# A helical minibinder against the OB-fold of a yeast Rmi1 protein

A tyrosine on a β-strand, with a lysine, a phenylalanine and two methionines on strands around it, marks this site on the RecQ-mediated genome instability protein 1 OB-fold domain-containing protein from Debaryomycetaceae. A 77-residue minibinder addresses the site with the first two of its three helices. Structures and binding changes are computed by a model that assesses predicted interfaces; none is measured.

Target sequence: MSFDPQKYTTTNEAFTASEIQFDILQITNISTSKLRQLDEWKEYQDPNRVAVDRMGNSKIIRSIDNEDSDSIGSGSAIYKLLLRDTAGNLCFAYEYNDKLSFLHHKKDTKTPLGISLGGRLVVNRGTLIMNGVLMLKNAQCKYLGIVDDELAQTLNSGIGKKQIEILETELKDT

Starting binder: NIKRRLIDIAEHLMYILLKLLRQTKNPEYYREIRRLFRQAARLFMRFVRGEPVTEEDIQEIRRIIREVARMMRKVRQ

The two are predicted to dock like this:
Amino acid sequence: MSFDPQKYTTTNEAFTASEIQFDILQITNISTSKLRQLDEWKEYQDPNRVAVDRMGNSKIIRSIDNEDSDSIGSGSAIYKLLLRDTAGNLCFAYEYNDKLSFLHHKKDTKTPLGISLGGRLVVNRGTLIMNGVLMLKNAQCKYLGIVDDELAQTLNSGIGKKQIEILETELKDT
Amino acid sequence: NIKRRLIDIAEHLMYILLKLLRQTKNPEYYREIRRLFRQAARLFMRFVRGEPVTEEDIQEIRRIIREVARMMRKVRQ
């Protein structure tokens, strides 16, 4: 079954008509500033460079940004997903008044995300759609992990550089 | 880039509203937050798809900002 978000661009609320299988192409922690996320990815990509930066900035910047520090086990992190269905349709999805357990308790990589991209997510019938955006609750989702190794290799190869480029582009344009 | 700034603002409003949903137990506030989220998501998706920004869109996002700020005060006491 497929999910075409363009069908819902003028629809305030709707519900998925069937079970839909998605591949997860991107995961974003929207509760953390882009600048903080950029620092995390730079540390992942080049730990030696970050060590030099720590001498000048780490004490002040990290203490100031710590008021948003809800990403580790506090229960306040909120994730956005970029999903692709079997027909190639792309849509955004958000955690909606619930935590998706696979995003909060799983740690299978050392990246800032803690999880590989490209996992298969099954979304149940009756899942809320708001203006073409999927609103996810844990009970409505089943995370199957990596089922397409070629996709996973494509998405995760060079992920540090890819994430840094995305964040730098977004910060430059604001 | 004004459109990119508006995308960021709309998504930040969506984030605040999602955070408020986790905090409130008042069903009237829950309904209002959900309505505001729908409106922010509509603007977000229009801007992400590259649709032109209208004066009505700008006034709408200003209204949503005000209502979100008001709701933040109500939920946080």

All changes are in the binder. Each trial is made on the running best, initially the starting design, and compared with it.

## L21A + F44Q

This pair is predicted to be severely damaging. On helix 1, Leu21 packs against target Tyr96 and Asn97, whereas alanine reaches only Asn97. On helix 2, Phe44 leaves target Phe92 and becomes a glutamine hydrogen-bonded to target Tyr94. The polar bond probably cannot repay the lost hydrophobic packing.

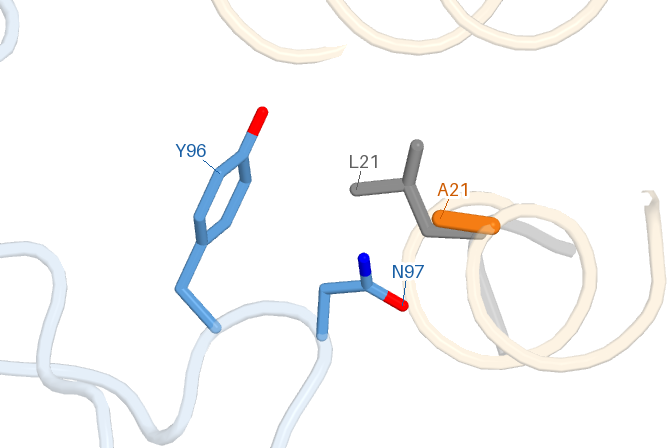
L21A beside target Tyr96 and Asn97, with the old side chain gray, the new one orange and target residues blue. The close-ups each come from a single predicted structure, whose polar contacts are dashed; a bond that most other predictions lack is treated as absent in the text.

## N1V + R22M

With N1V + R22M the design ranks worse. Val1 adds N-terminal packing against target Asp173 and Thr174. On helix 1, however, Arg22 had a salt bridge to target Glu95 and hydrogen bonds to the backbone of Ala77 and Asp98. Methionine only grazes target Asn97 and Lys99, so the lost polar network is the likelier cause.

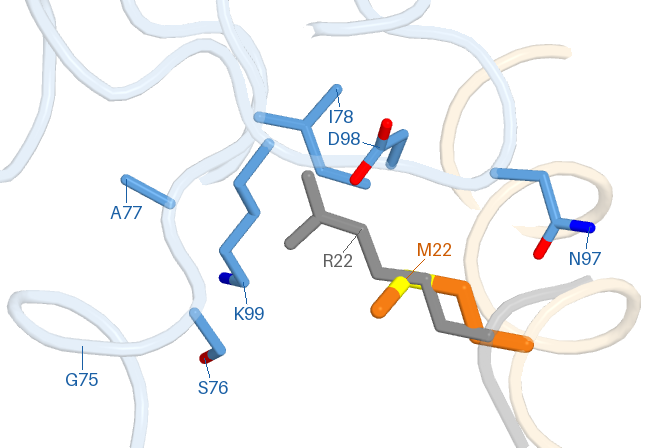
R22M with target Ala77, Ile78, Asn97, Asp98 and Lys99.

## L18A + R42Y

By the model, this variant is far less likely to bind, and it cannot be placed reliably. Leu18 on helix 1 had nestled among target Ile78, Tyr94 and Tyr96, while Arg42 on helix 2 lay against target Asn131. Alanine would presumably leave that hydrophobic patch underfilled.

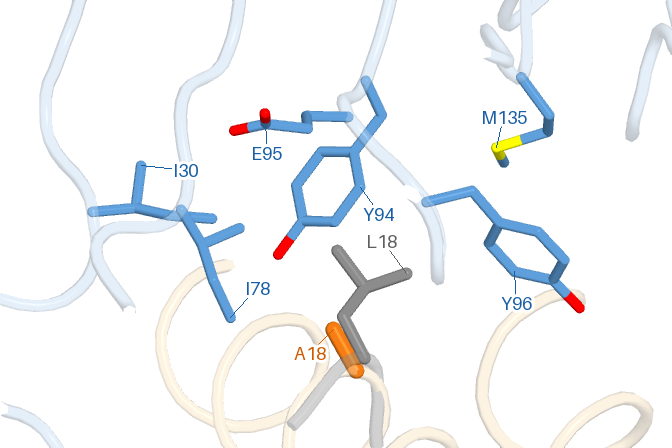
L18A with target Ile78, Tyr94 and Tyr96.

## N1Y + R22N

These changes are predicted to impair binding greatly, leaving the binder's position uncertain. Asparagine is uncharged and probably too short to reach target Glu95 as Arg22 does, though the bulky Tyr1 may also contribute.

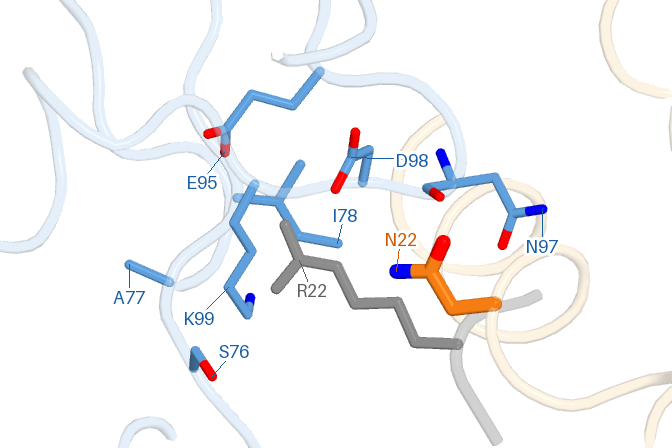
R22N with target Ala77, Glu95 and Asp98.

## R34I + F37Y

R34I + F37Y ranks much worse and yields no dependable complex. On helix 2, isoleucine cannot keep Arg34's salt bridge to target Glu13. Tyrosine adds a hydroxyl where Phe37 meets target Met130 and Met135, which may be costly on so nonpolar a surface.

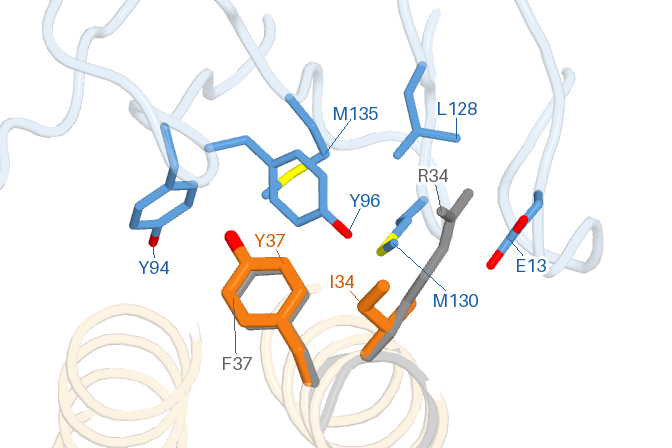
R34I + F37Y laid onto the earlier pose, with target Glu13, Met130 and Met135.

## E11M + R34F

The predicted damage is large, with no trustworthy pose. Glu11 on helix 1 had formed a salt bridge with target Lys80 and a hydrogen bond with Tyr94, while binder Arg34 paired with target Glu13. Both replacements are nonpolar, plausibly leaving target charges without partners.

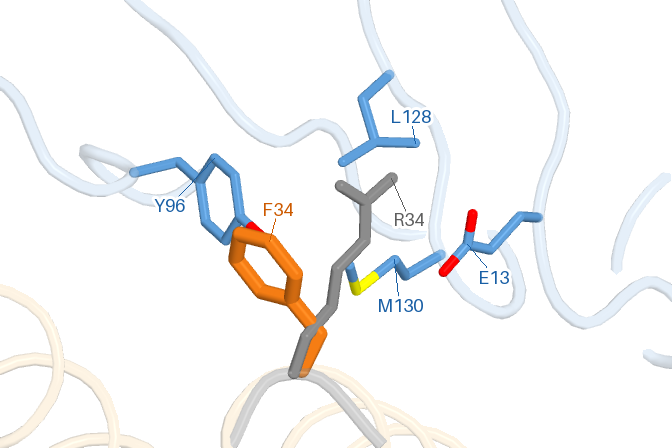
R34F laid onto the earlier pose, with target Glu13 and Met130.

## L18N + R22K

Binding is predicted to be heavily impaired, and the model settles on no clear arrangement. Asn18 would put an amide into the target's hydrophobic patch. Lys22 keeps the charge but lacks arginine's branched array of hydrogen-bond donors. Either could be responsible.

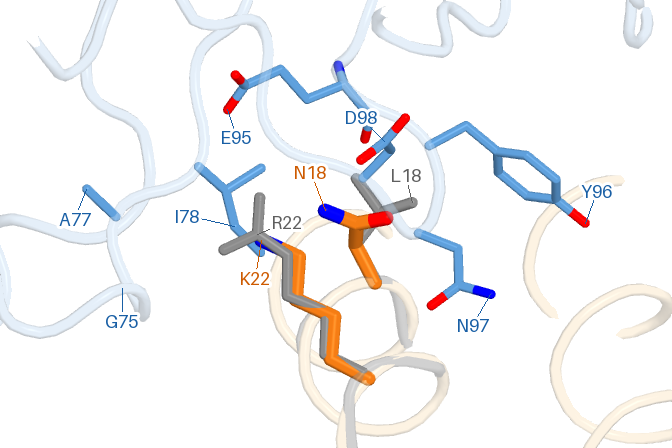
L18N + R22K laid onto the earlier pose, with target Ile78, Glu95 and Tyr96.

## K19Y + M72K

This pair is predicted to be advantageous and becomes the running best. Tyr19 on helix 1 only brushes target Ile78, as lysine did. On helix 3, Met72 had no stable partner, whereas Lys72 hydrogen-bonds to the backbone of target Ile64 and packs against Asp68. A positive charge may suit that acidic stretch, although the changes are not tested separately.

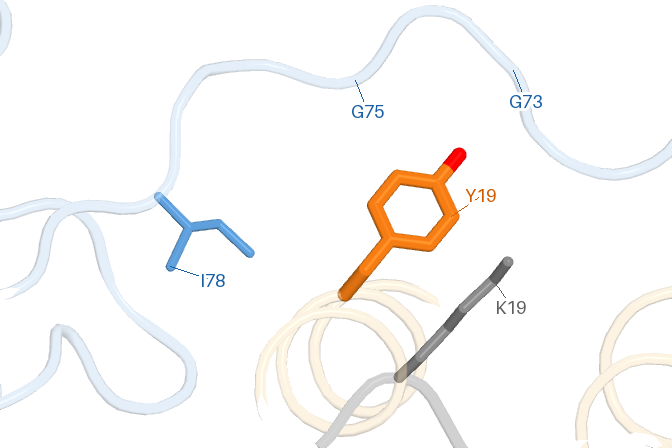
K19Y with target Gly73, Gly75 and Ile78.

## E11F + L13H

The model finds this variant much less likely to bind and cannot position it with confidence. Phe11 has no carboxylate for target Lys80 and Tyr94. Binder Leu13 had scarcely met target Ile64, so position 11 is the stronger suspect.

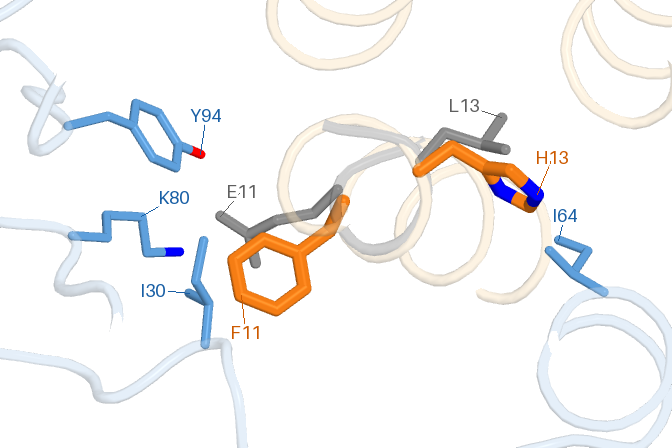
E11F + L13H laid onto the earlier pose, with target Ile64, Lys80 and Tyr94.

## I16Y + R76M

Here the design ranks worse. Ile16 on helix 1 had skimmed target Ile64 and Asp65, and Arg76 on helix 3 had a salt bridge to target Asp70 and packed against Ser71. Neither replacement holds a lasting contact, suggesting that even a peripheral charge pair is useful.

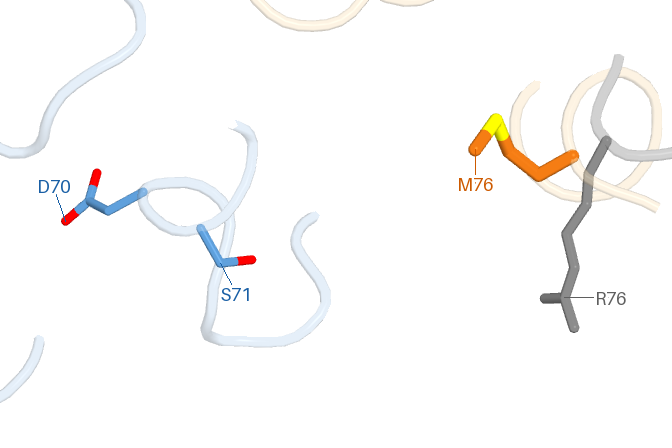
R76M with target Asp70 and Ser71.

## L18M + R42K

Although conservative, L18M + R42K is predicted to be very damaging, with no reliable pose. Flexible methionine may fit against target Ile78 and Tyr94 less well than branched leucine. An effect of Lys42 near target Asn131 cannot be excluded.

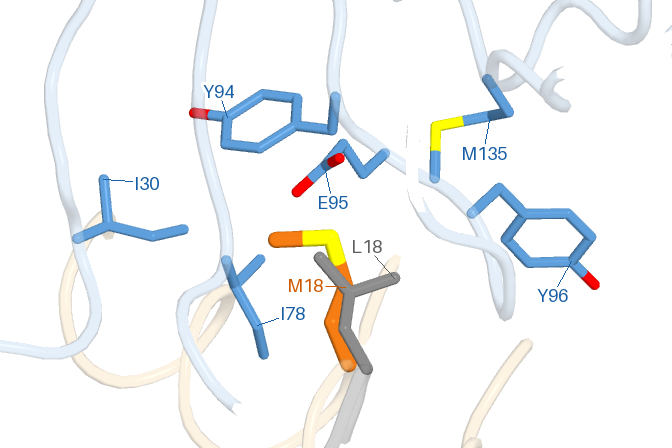
L18M with target Ile78, Tyr94 and Tyr96.

## E11F + Y19M

This combination ranks far worse, and its placement is unresolved. Binder Tyr19 had little contact to lose. The recurrence of Phe11 with a different partner change strengthens the inference that target Lys80 and Tyr94 need a carboxylate.

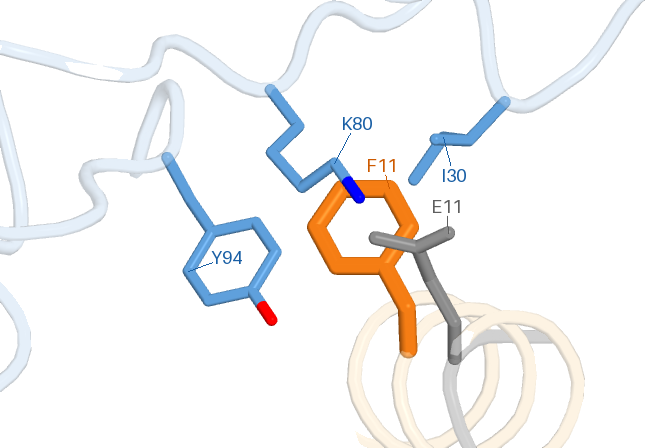
E11F with target Ile30, Lys80 and Tyr94.

## R34K + R38Q

These changes are predicted to improve binding and are carried forward. Binder Lys34 keeps the salt bridge to target Glu13 and the packing on Met130, losing a hydrogen bond to Tyr96. One helical turn along, Gln38 gives up arginine's bridge to the same glutamate and hydrogen-bonds to the backbone of target Asn12. A single positive partner for Glu13 may suffice, with less charge crowding on helix 2.

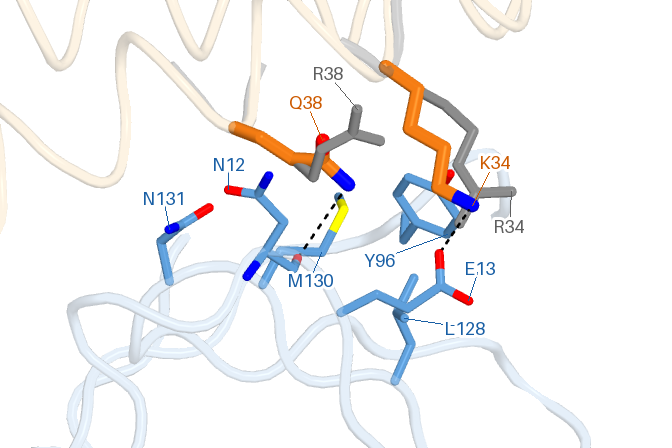
R34K + R38Q with target Asn12, Glu13 and Met130.

## Y15T + A41S

By the model, binding becomes far less likely. On helix 1, Thr15 hydrogen-bonds to the backbone of target Ile30 but loses tyrosine's packing against Ile78. On helix 2, Ser41 turns a faint contact with target Asn131 into a hydrogen bond. The binder's N-terminus also loses contact with target Asp173. Small polar groups seem to be poor compensation for the aromatic ring.

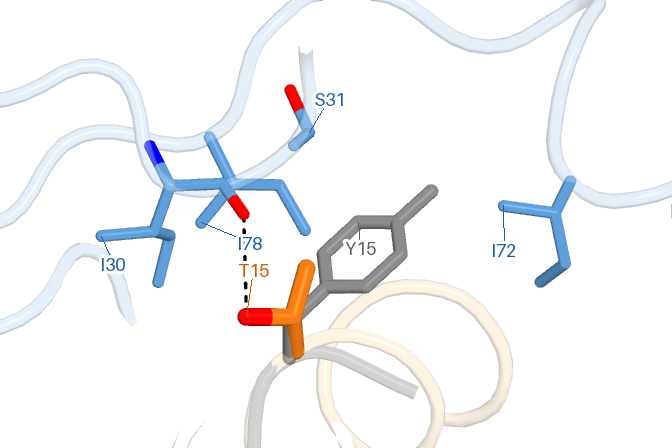
Y15T with target Ile30, Ser31 and Ile78.

## N1S + F37L

N1S + F37L ranks better and becomes the running best. Ser1 keeps the backbone pairing with target Asp173 and adds further hydrogen bonding to it, while binder Arg4 gains a salt bridge there. Leu37 retains target Met130 and Met135 and exchanges Val133 for Tyr96. Firmer terminal anchoring, a better hydrophobic fit or both could explain the gain.

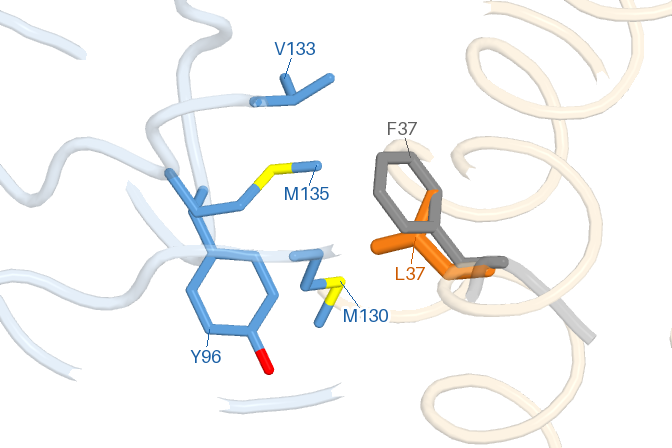
F37L with target Tyr96, Met130, Val133 and Met135.

## E11R + Y15E

A large impairment of binding is predicted. Arg11 puts a positive charge beside target Lys80, replacing a salt bridge with likely repulsion. Glu15 takes over the hydrogen bond to target Tyr94 but lacks tyrosine's packing on Ser31 and Ile78. The binder shifts, and its Ser1 lets go of target Asp173.

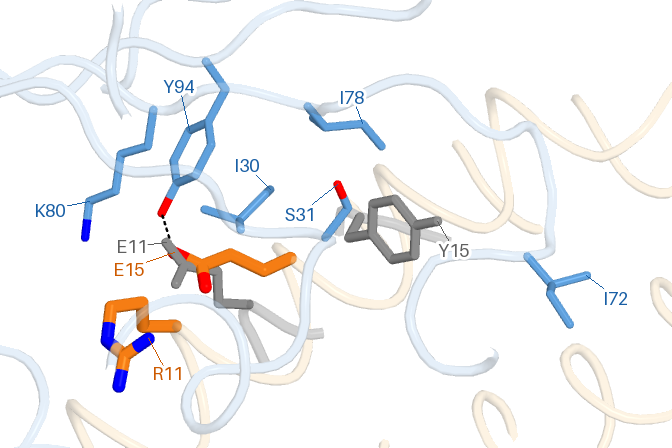
E11R + Y15E with target Ile30, Ile78, Lys80 and Tyr94.

## E11D + R22E

This pair is predicted to be damaging. Asp11 preserves the bonds to target Lys80 and Tyr94, though it packs less extensively. Glu22 finds a salt bridge to target Lys99 but abandons arginine's links to Ser76, Ala77 and Glu95. That exchange is probably the larger cost.

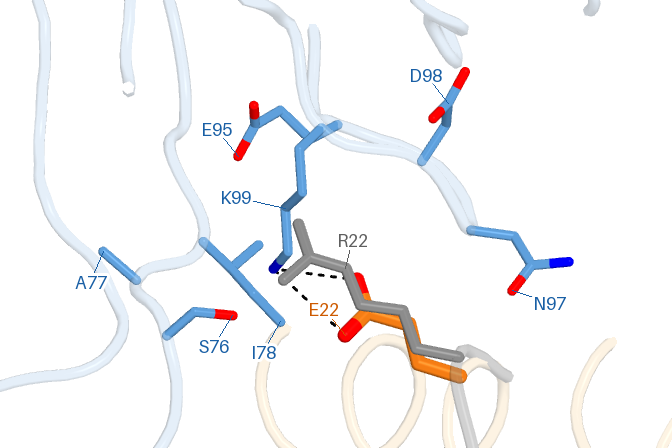
R22E with target Ser76, Ala77, Glu95 and Lys99.

## Y19R + R42D

These changes are predicted to be tolerated, ranking about level, and the running best stands. Arg19 trades packing on target Ile72 for a salt bridge to Asp68, and Asp42 lies against target Asn131 as arginine did. Position 42 thus appears permissive, which points to the loss of binder Leu18 in the earlier trials that changed both.

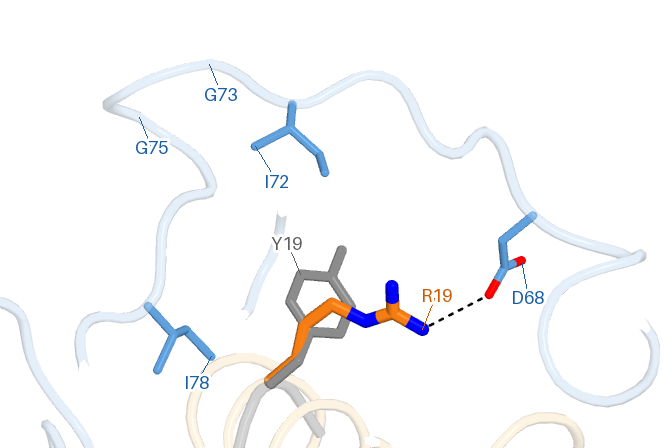
Y19R with target Asp68, Ile72 and Ile78.

## The resulting design

The overall best carries K19Y + M72K, R34K + R38Q and N1S + F37L. It ranks far better than the start, with a confidently predicted interface.

Final binder: SIKRRLIDIAEHLMYILLYLLRQTKNPEYYREIKRLLQQAARLFMRFVRGEPVTEEDIQEIRRIIREVARMKRKVRQ

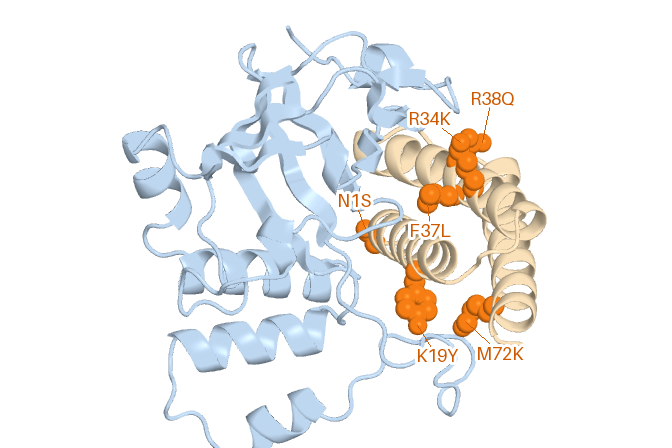
The final complex, with the target pale blue, the binder pale orange and side chains that differ from the start as orange spheres.

## What the target wants from a binder

Because every trial pairs two changes, individual preferences are inferences. On helix 1, the predictions favor glutamate at 11 for target Lys80 and Tyr94, tyrosine at 15 over target Ile30 and Ile78, and leucine at 18 among target Ile78, Tyr94 and Tyr96. They also favor leucine at 21 against target Tyr96, and arginine at 22 for target Glu95 and the nearby loop.

On helix 2, they favor lysine at 34 for target Glu13 together with glutamine at 38, leucine at 37 on the target's methionines, and phenylalanine at 44 on target Phe92. At the edges, serine at 1 suits target Asp173, and positive residues at 72 and 76 appear to suit the target's acidic loop, although the contacts of binder Lys72 are not evident in the final model. Positions 19 and 42 allow some variety.

The predictions argue against removing or reversing the charges at 11, 22 and 34, against even a conservative replacement of binder Leu18, and against giving up hydrophobic packing for isolated hydrogen bonds.